The target was a mitochondrial import inner membrane translocase subunit from Percomorphaceae fish, possibly a single domain of the protein. Its site was a helical surface where leucines lay among charged side chains.

Target sequence: MDPMKAQQLAAELEVEMMADMYNRMTNACHRKCVPPHYKEAELTKGESVCLDRCVAKYLDLHERLGRKLTELSVQDEEMMRK

Starting design, a 93-residue minibinder: SKEFFEKLLKLLEENEEDFVELAELYKEARKTGDYEAFEKAVEKLKKELPDEKKFVSNLVSVFMEILEDFDDMEPEDIVEEAMRNIAYLIALS

Co-folded model of the target and the binder:
């Protein structure tokens, strides 16, 4: 496979996975921060603050999970080589 | 390696409710300081899955580390994001 093509495919995969994460994050944070509104179109200040904090926490979770899982994979590879 | 993540994901997906329960028990243990129920649940799961003890331990260590800083999130959401993160790592492999 052409190295340029492989790099482009990896970038496209990352974009797709980031879009999926944004959709899940948006849904989860909306459920948590915004109670059902019959007609309210605009967020309150409190709801906006809650959403900002929820989004930041969710993104931090994704990073922390990735780091921990990678550490475990490296440890597993080291054990198998001994 | 890809195989390592595939085994983690399969174990978590097949036992999702058990891992959600473990996460809930860990959250409660952190509040009370009493880890007995959590530890018994981990050992029960290892006895039920004797060939998967290493992977159970790995998943438990993930949730213990995460829940120390994300105890305001629902265990179901944490487990779901763990499954998605593992799937992402498999795709990158």
């Amino acid at each position: 496979m052409d190295p340029m093509k492989a790099q482009q495919l990896a970038a496209e995969l990352e974009v797709e996975m980031m879009a999926d994460m944004y959709n899940r994050m948006t849904n989860a944070c909306h459920r948590k921060c915004v109670p059902p509104h019959y007609k309210e179109a605009e967020l309150t200040k409190g709801e906006s603050v809650c959403l900002d904090r929820c989004v930041a926490k969710y993104l931090d979770l994704h990073e922390r999970l990735g780091r921990k899982l990678t550490e475990l994979s490296v440890q597993d590879e080291e054990m198998m080589r001994k | 390696s890809k195989e390592f993540f595939e085994k983690l994901l399969k174990l978590l997906e097949e036992n999702e409710e058990d891992f959600v329960e473990l996460a809930e028990l860990y959250k409660e243990a952190r509040k009370t300081g009493d880890y007995e129920a959590f530890e018994k649940a981990v050992e029960k799961l290892k006895k039920e899955l004797p060939d998967e003890k290493k992977f159970v331990s790995n998943l438990v260590s993930v949730f213990m580390e995460i829940l120390e800083d994300f105890d305001d999130m629902e265990p179901e959401d944490i487990v779901e994001e763990a499954m998605r993160n593992i799937a992402y790592l498999i795709a990158l492999s």

All structures were computed, and every verdict on whether an edit helped, hurt or preserved binding came from calculation rather than measurement.

## Variant 1: A82V

A82V ranked level with the starting design, the first baseline, and was not kept. In the binder's helix 4, Ala82 only grazed the target's Leu65, whereas valine packed against it. Contacts elsewhere came and went, with no net benefit.

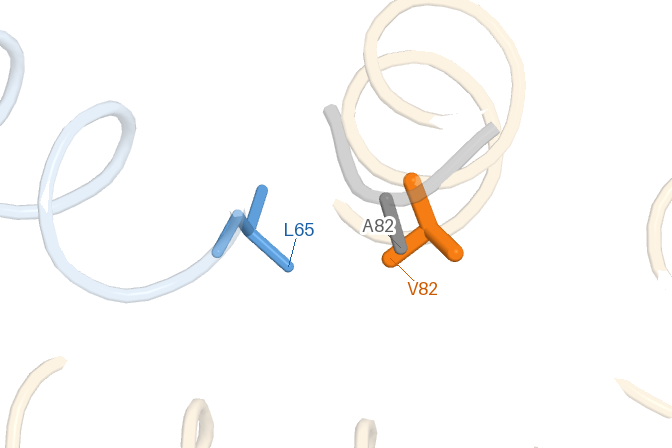
A82V beside the target's Leu65, with the old side chain gray, the new one orange and target residues blue. Throughout, dashed lines are the polar contacts of just the one model drawn; the text counts only contacts that most of the models share.

## Variant 2: V20I

V20I made no predicted difference and was set aside. Neither valine nor isoleucine at this helix 1 position kept steady contact with the target.

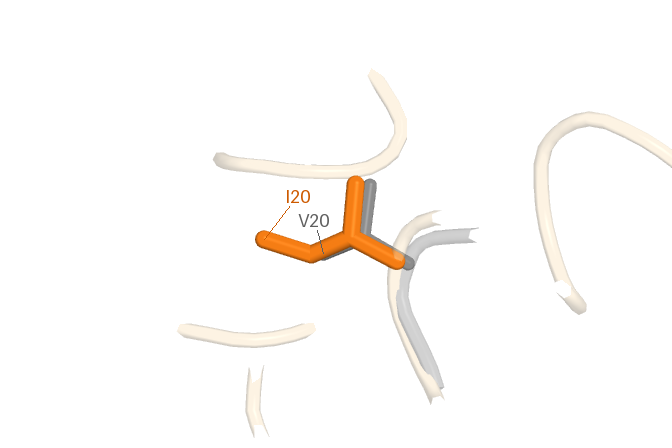
V20I, with no target residue near enough to draw.

## Variant 3: A82V and I86L

Pairing A82V with I86L left the ranking about the same, so the baseline stood. The binder's Val82 again met the target's Leu65, and leucine at 86 took over isoleucine's contact with the target's Leu69, apparently an even hydrophobic exchange.

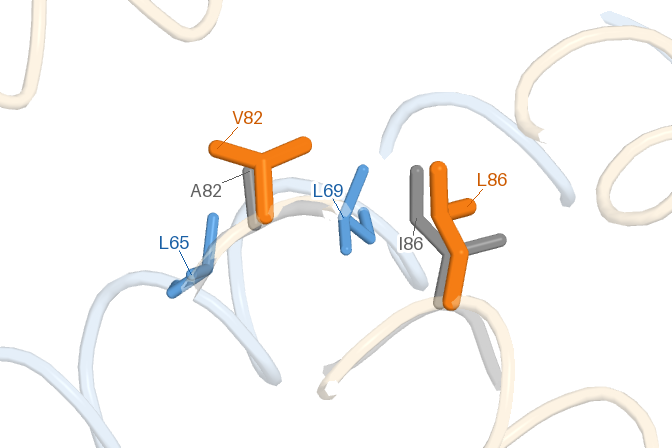
I86L and A82V with the target's Leu65 and Leu69.

## Variant 4: F4Y

F4Y was predicted to weaken binding and was dropped. Tyrosine retained phenylalanine's packing from helix 1 against the target's Leu72, Ser73 and Asp76, and added a hydrogen bond to Asp76. However, the salt bridge from the binder's Glu65 to the target's Lys68 disappeared. Accommodating the hydroxyl may have cost more than its new bond returned.

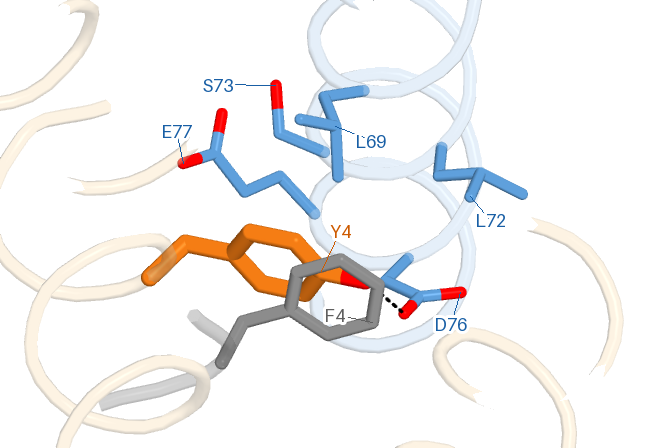
F4Y among the target's Leu69, Leu72, Ser73, Asp76 and Glu77.

## Variant 5: S61M and I66E

S61M with I66E, both in helix 3, ranked lower and was discarded. Methionine packed against the target's Lys68, which serine had scarcely reached. Glutamate kept isoleucine's contacts with the target's Leu61, Arg64 and Leu65 and formed a salt bridge to Arg64. Placing a charge against leucines was a plausible cost, although neither edit was tested alone.

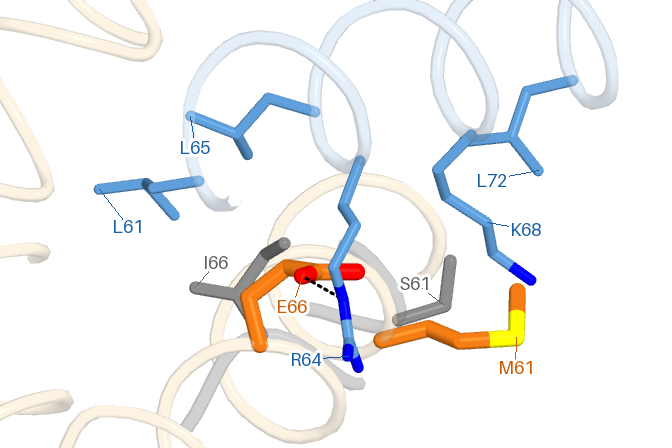
I66E and S61M near the target's Leu61, Arg64, Leu65, Lys68 and Leu72.

## Variant 6: D69A and F70S

D69A and F70S together were predicted to be neutral and were not adopted. Alanine replaced a salt bridge to the target's Arg64 with simple packing. In the adjoining loop, serine barely reached the target's Lys57, where phenylalanine had covered Lys57, Asp60, Leu61 and Arg64. The contacts did not explain why so much could be given up.

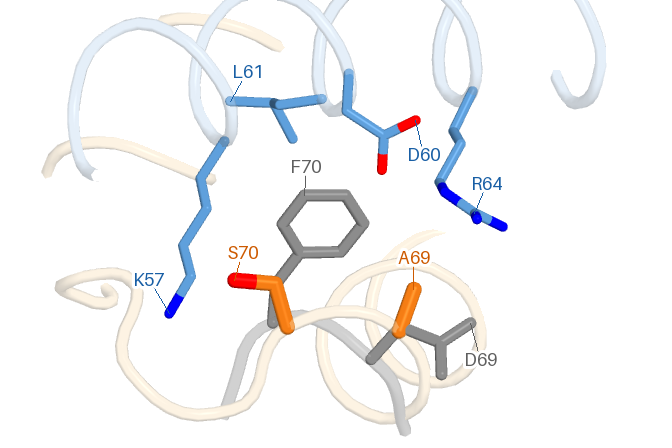
F70S and D69A opposite the target's Lys57, Asp60, Leu61 and Arg64.

## Variant 7: R84H

R84H gave a predicted gain and became the baseline. The binder's Arg84, in helix 4, had pressed against the target's Arg24, putting like charges together. Histidine, usually uncharged, kept the packing and added a hydrogen bond to Arg24. Relief of repulsion was the likely benefit.

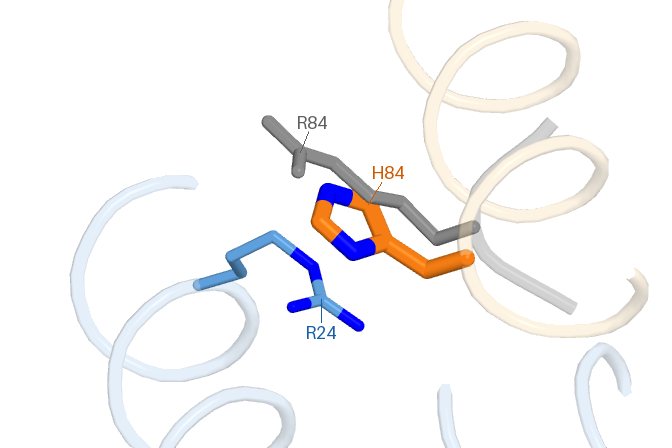
R84H next to the target's Arg24.

## Variant 8: D77V

D77V neither rose nor fell appreciably against the new baseline and was left out. The binder's Asp77, in helix 4, had formed a salt bridge with the target's Arg31, while valine only brushed the target's Tyr58. That ion pair seemed dispensable.

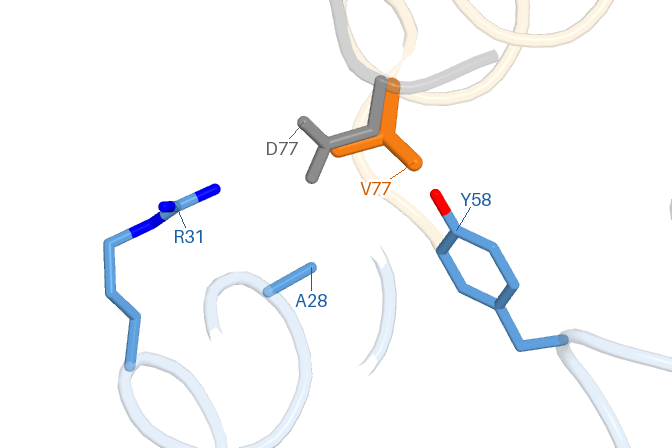
D77V with the target's Ala28, Arg31 and Tyr58.

## Variant 9: D72M

D72M was comparable by the score, leaving the baseline in place. This loop residue traded a salt bridge with the target's Lys57 for packing against Arg53, Cys54 and Lys57 on the same surface. The exchange, along with shifts in other contacts, appeared to balance out.

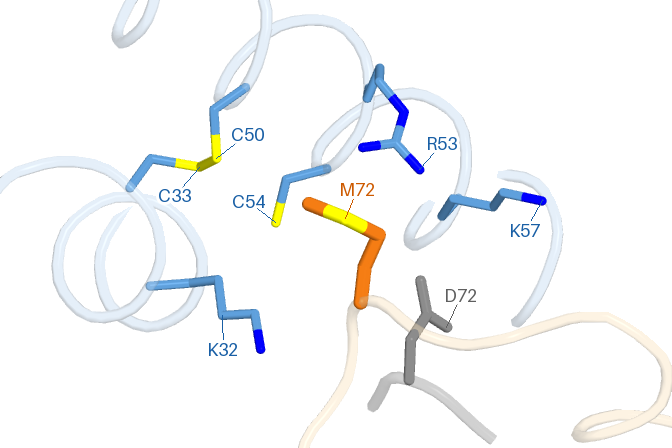
D72M near the target's Lys32, Arg53, Cys54 and Lys57.

## Variant 10: F4L

F4L was expected neither to help nor to hurt and was not retained. Leucine still touched the target's Ser73 and Asp76 but lost phenylalanine's contact with Leu72. An aromatic ring therefore seemed optional here.

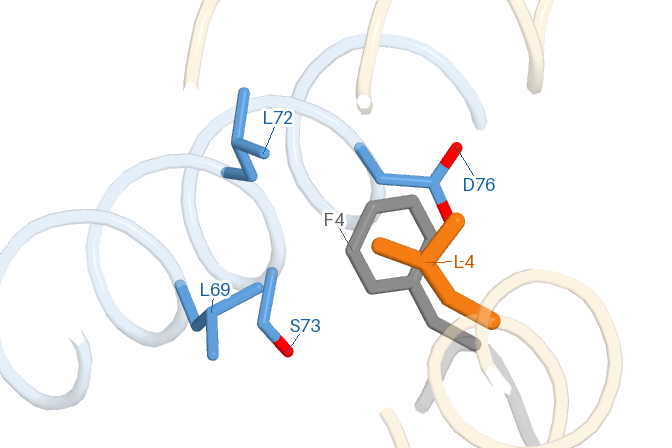
F4L facing the target's Leu69, Leu72, Ser73 and Asp76.

## Variant 11: S61E and N85L

S61E with N85L was superior by the score, and both edits entered the baseline. Unlike serine, the binder's Glu61 packed against the target's Lys68 and formed a salt bridge with it. In helix 4, leucine gave up asparagine's hydrogen bond to the backbone of the target's His62, kept the packing on Leu65 and Leu69, and also reached Gly66.

Each edit suited its surroundings, with an acid beside a lysine and a hydrophobic side chain among leucines, but their contributions could not be separated.

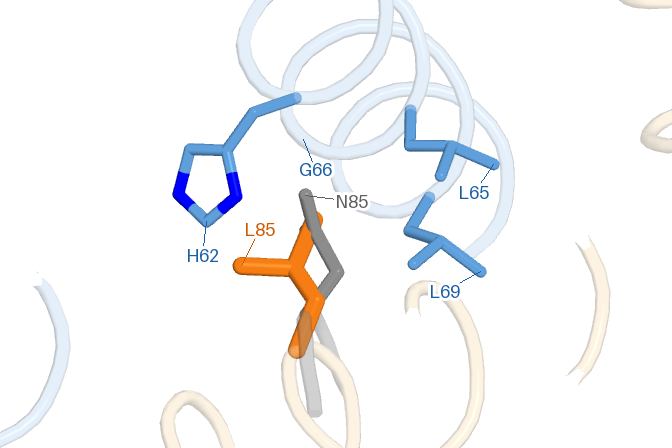
N85L against the target's His62, Leu65, Gly66 and Leu69.

## Variant 12: D69V

D69V brought a large predicted loss and was rejected. The binder's Asp69 had made a salt bridge to the target's Arg64 and a backbone hydrogen bond to Lys57. Valine instead packed against the target's Lys57 and Leu61, and other helix 3 contacts shifted.

Since alanine had been tolerated alongside F70S on an earlier baseline, the missing charge was probably not the whole reason. Valine's branch close to the backbone may have fitted this end of the helix poorly.

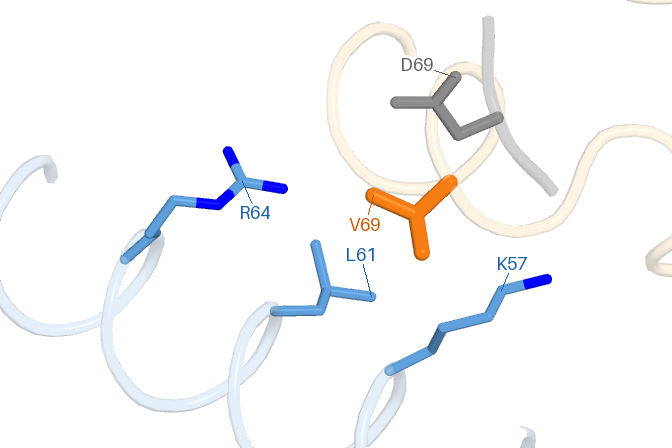
D69V with the target's Lys57, Leu61 and Arg64, the old binder overlaid on the new pose.

## Variant 13: M73F

M73F was predicted to strengthen binding and was carried forward. From the loop before helix 4, methionine had packed against the target's Tyr58 and Leu61. Phenylalanine kept those contacts and extended to Cys54 and Lys57, so its broad, rigid ring probably filled this patch better. The binder's Glu81 also gained a hydrogen bond to the target's His62.

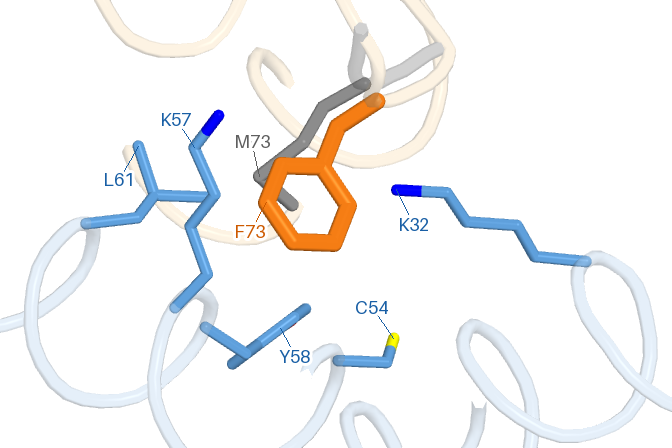
M73F among the target's Lys32, Cys54, Lys57, Tyr58 and Leu61.

## Variant 14: F5L

F5L ranked alongside the baseline and did not replace it. In helix 1, leucine kept phenylalanine's contact with the target's Ser73 but lost Leu69. New hydrogen bonds from the binder's Ser1 may have compensated.

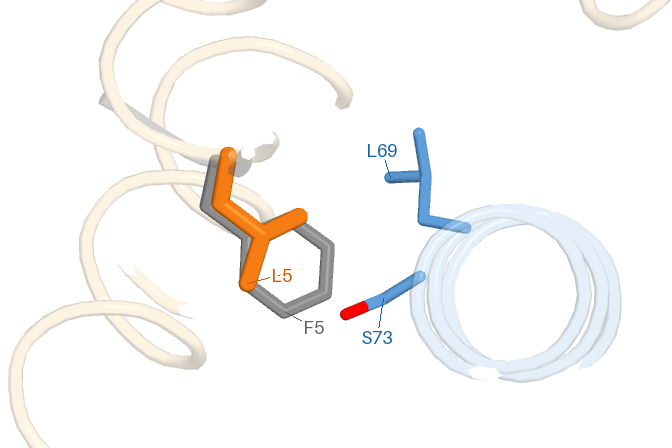
F5L with the target's Leu69 and Ser73.

## Variant 15: L92A

L92A left predicted binding essentially unchanged and was passed over. Near the end of helix 4, leucine had rested against the target's Ala10, whereas alanine just grazed Leu13. This peripheral packing seemed to contribute little.

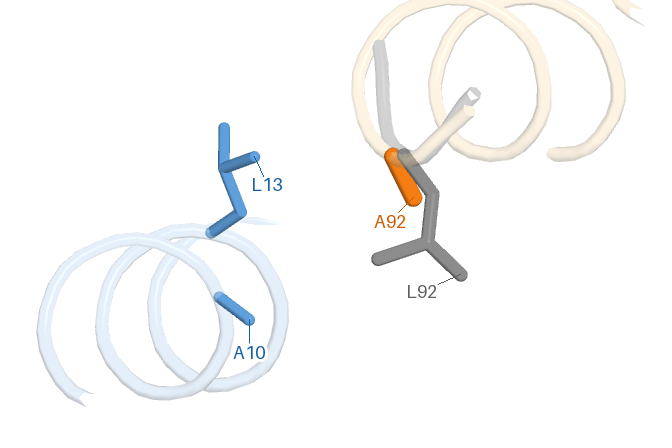
L92A near the target's Ala10 and Leu13.

## Variant 16: L49N and H84Q

L49N combined with H84Q produced neither a predicted gain nor a loss, and the baseline stayed. The binder's loop position 49 had no stable target contact before or after. Glutamine at 84 still packed against the target's Arg24 but lacked histidine's hydrogen bond.

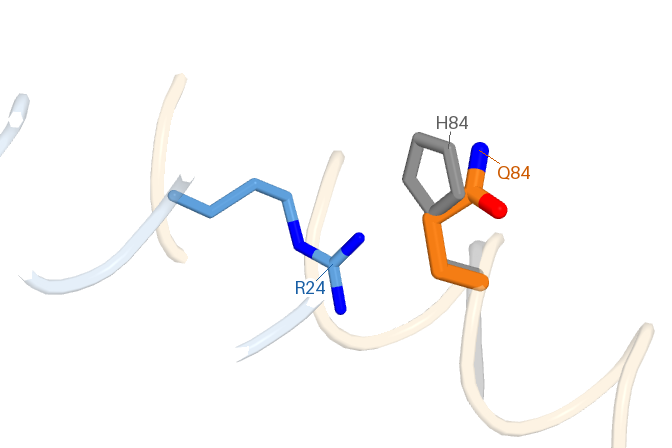
H84Q beside the target's Arg24.

## Variant 17: H84Q

H84Q alone ranked about equal to the baseline, and histidine was retained. Packing against the target's Arg24 again survived without the hydrogen bond. This suggested that the earlier gain from R84H owed more to removing the positive charge than to that bond.

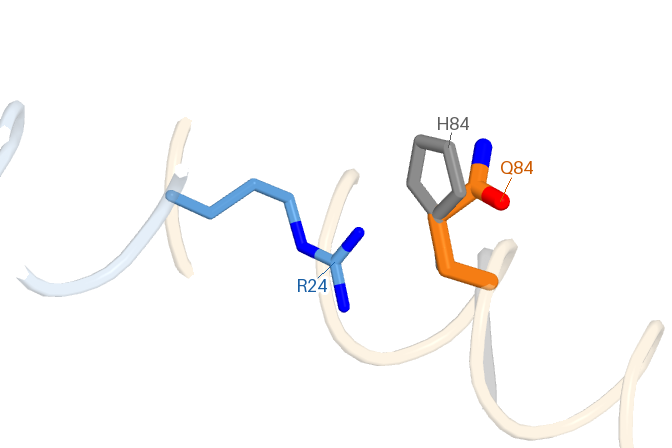
H84Q and the target's Arg24.

## Variant 18: D77Y

D77Y was expected to hurt binding and was not kept. Tyrosine exchanged the salt bridge to the target's Arg31 for packing on Tyr58 and Leu61, while the binder's Asp69 and Asp72 lost backbone hydrogen bonds to the target. Valine had given up the same bridge without penalty, so the ring more likely crowded the patch already occupied by the binder's Phe73.

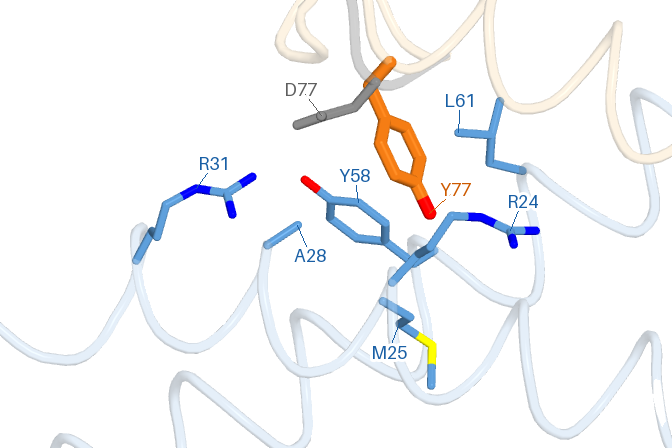
D77Y near the target's Arg24, Ala28, Arg31, Tyr58 and Leu61.

## The resulting design

The best design overall was variant 13, carrying S61E, M73F, R84H and N85L. It ranked far higher than the start, and its interface was predicted with confidence.

Final sequence: SKEFFEKLLKLLEENEEDFVELAELYKEARKTGDYEAFEKAVEKLKKELPDEKKFVSNLVEVFMEILEDFDDFEPEDIVEEAMHLIAYLIALS

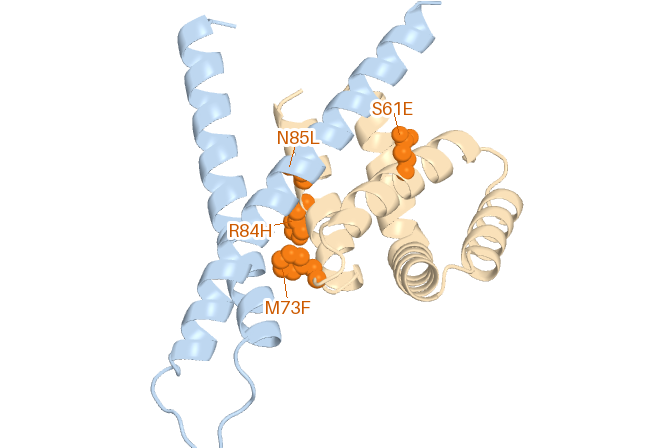
The whole final complex, with the target pale blue, the binder pale orange and side chains that differ from the start as orange spheres.

## What the target wanted

The predictions favored hydrophobic side chains along the target's Tyr58, Leu61, Leu65 and Leu69. The binder supplied these through Ile66, an aromatic ring at 73, and Leu85, Ile86 and Leu89. Around that strip, the preferred design set Glu61 and Glu65 against the target's Lys68, Asp69 against Arg64, and Glu81 against Arg24, although Glu61 and Leu85 were only assessed together. Binder position 84 did best with a neutral polar residue, either histidine or glutamine, and positions 4 and 5 accepted phenylalanine or leucine.

The predictions argued against arginine at binder position 84, valine at 69, tyrosine at 4 or 77 and, less certainly, glutamate at 66. An added hydrogen bond or extra packing did not ensure a predicted gain, particularly when neighboring contacts were lost.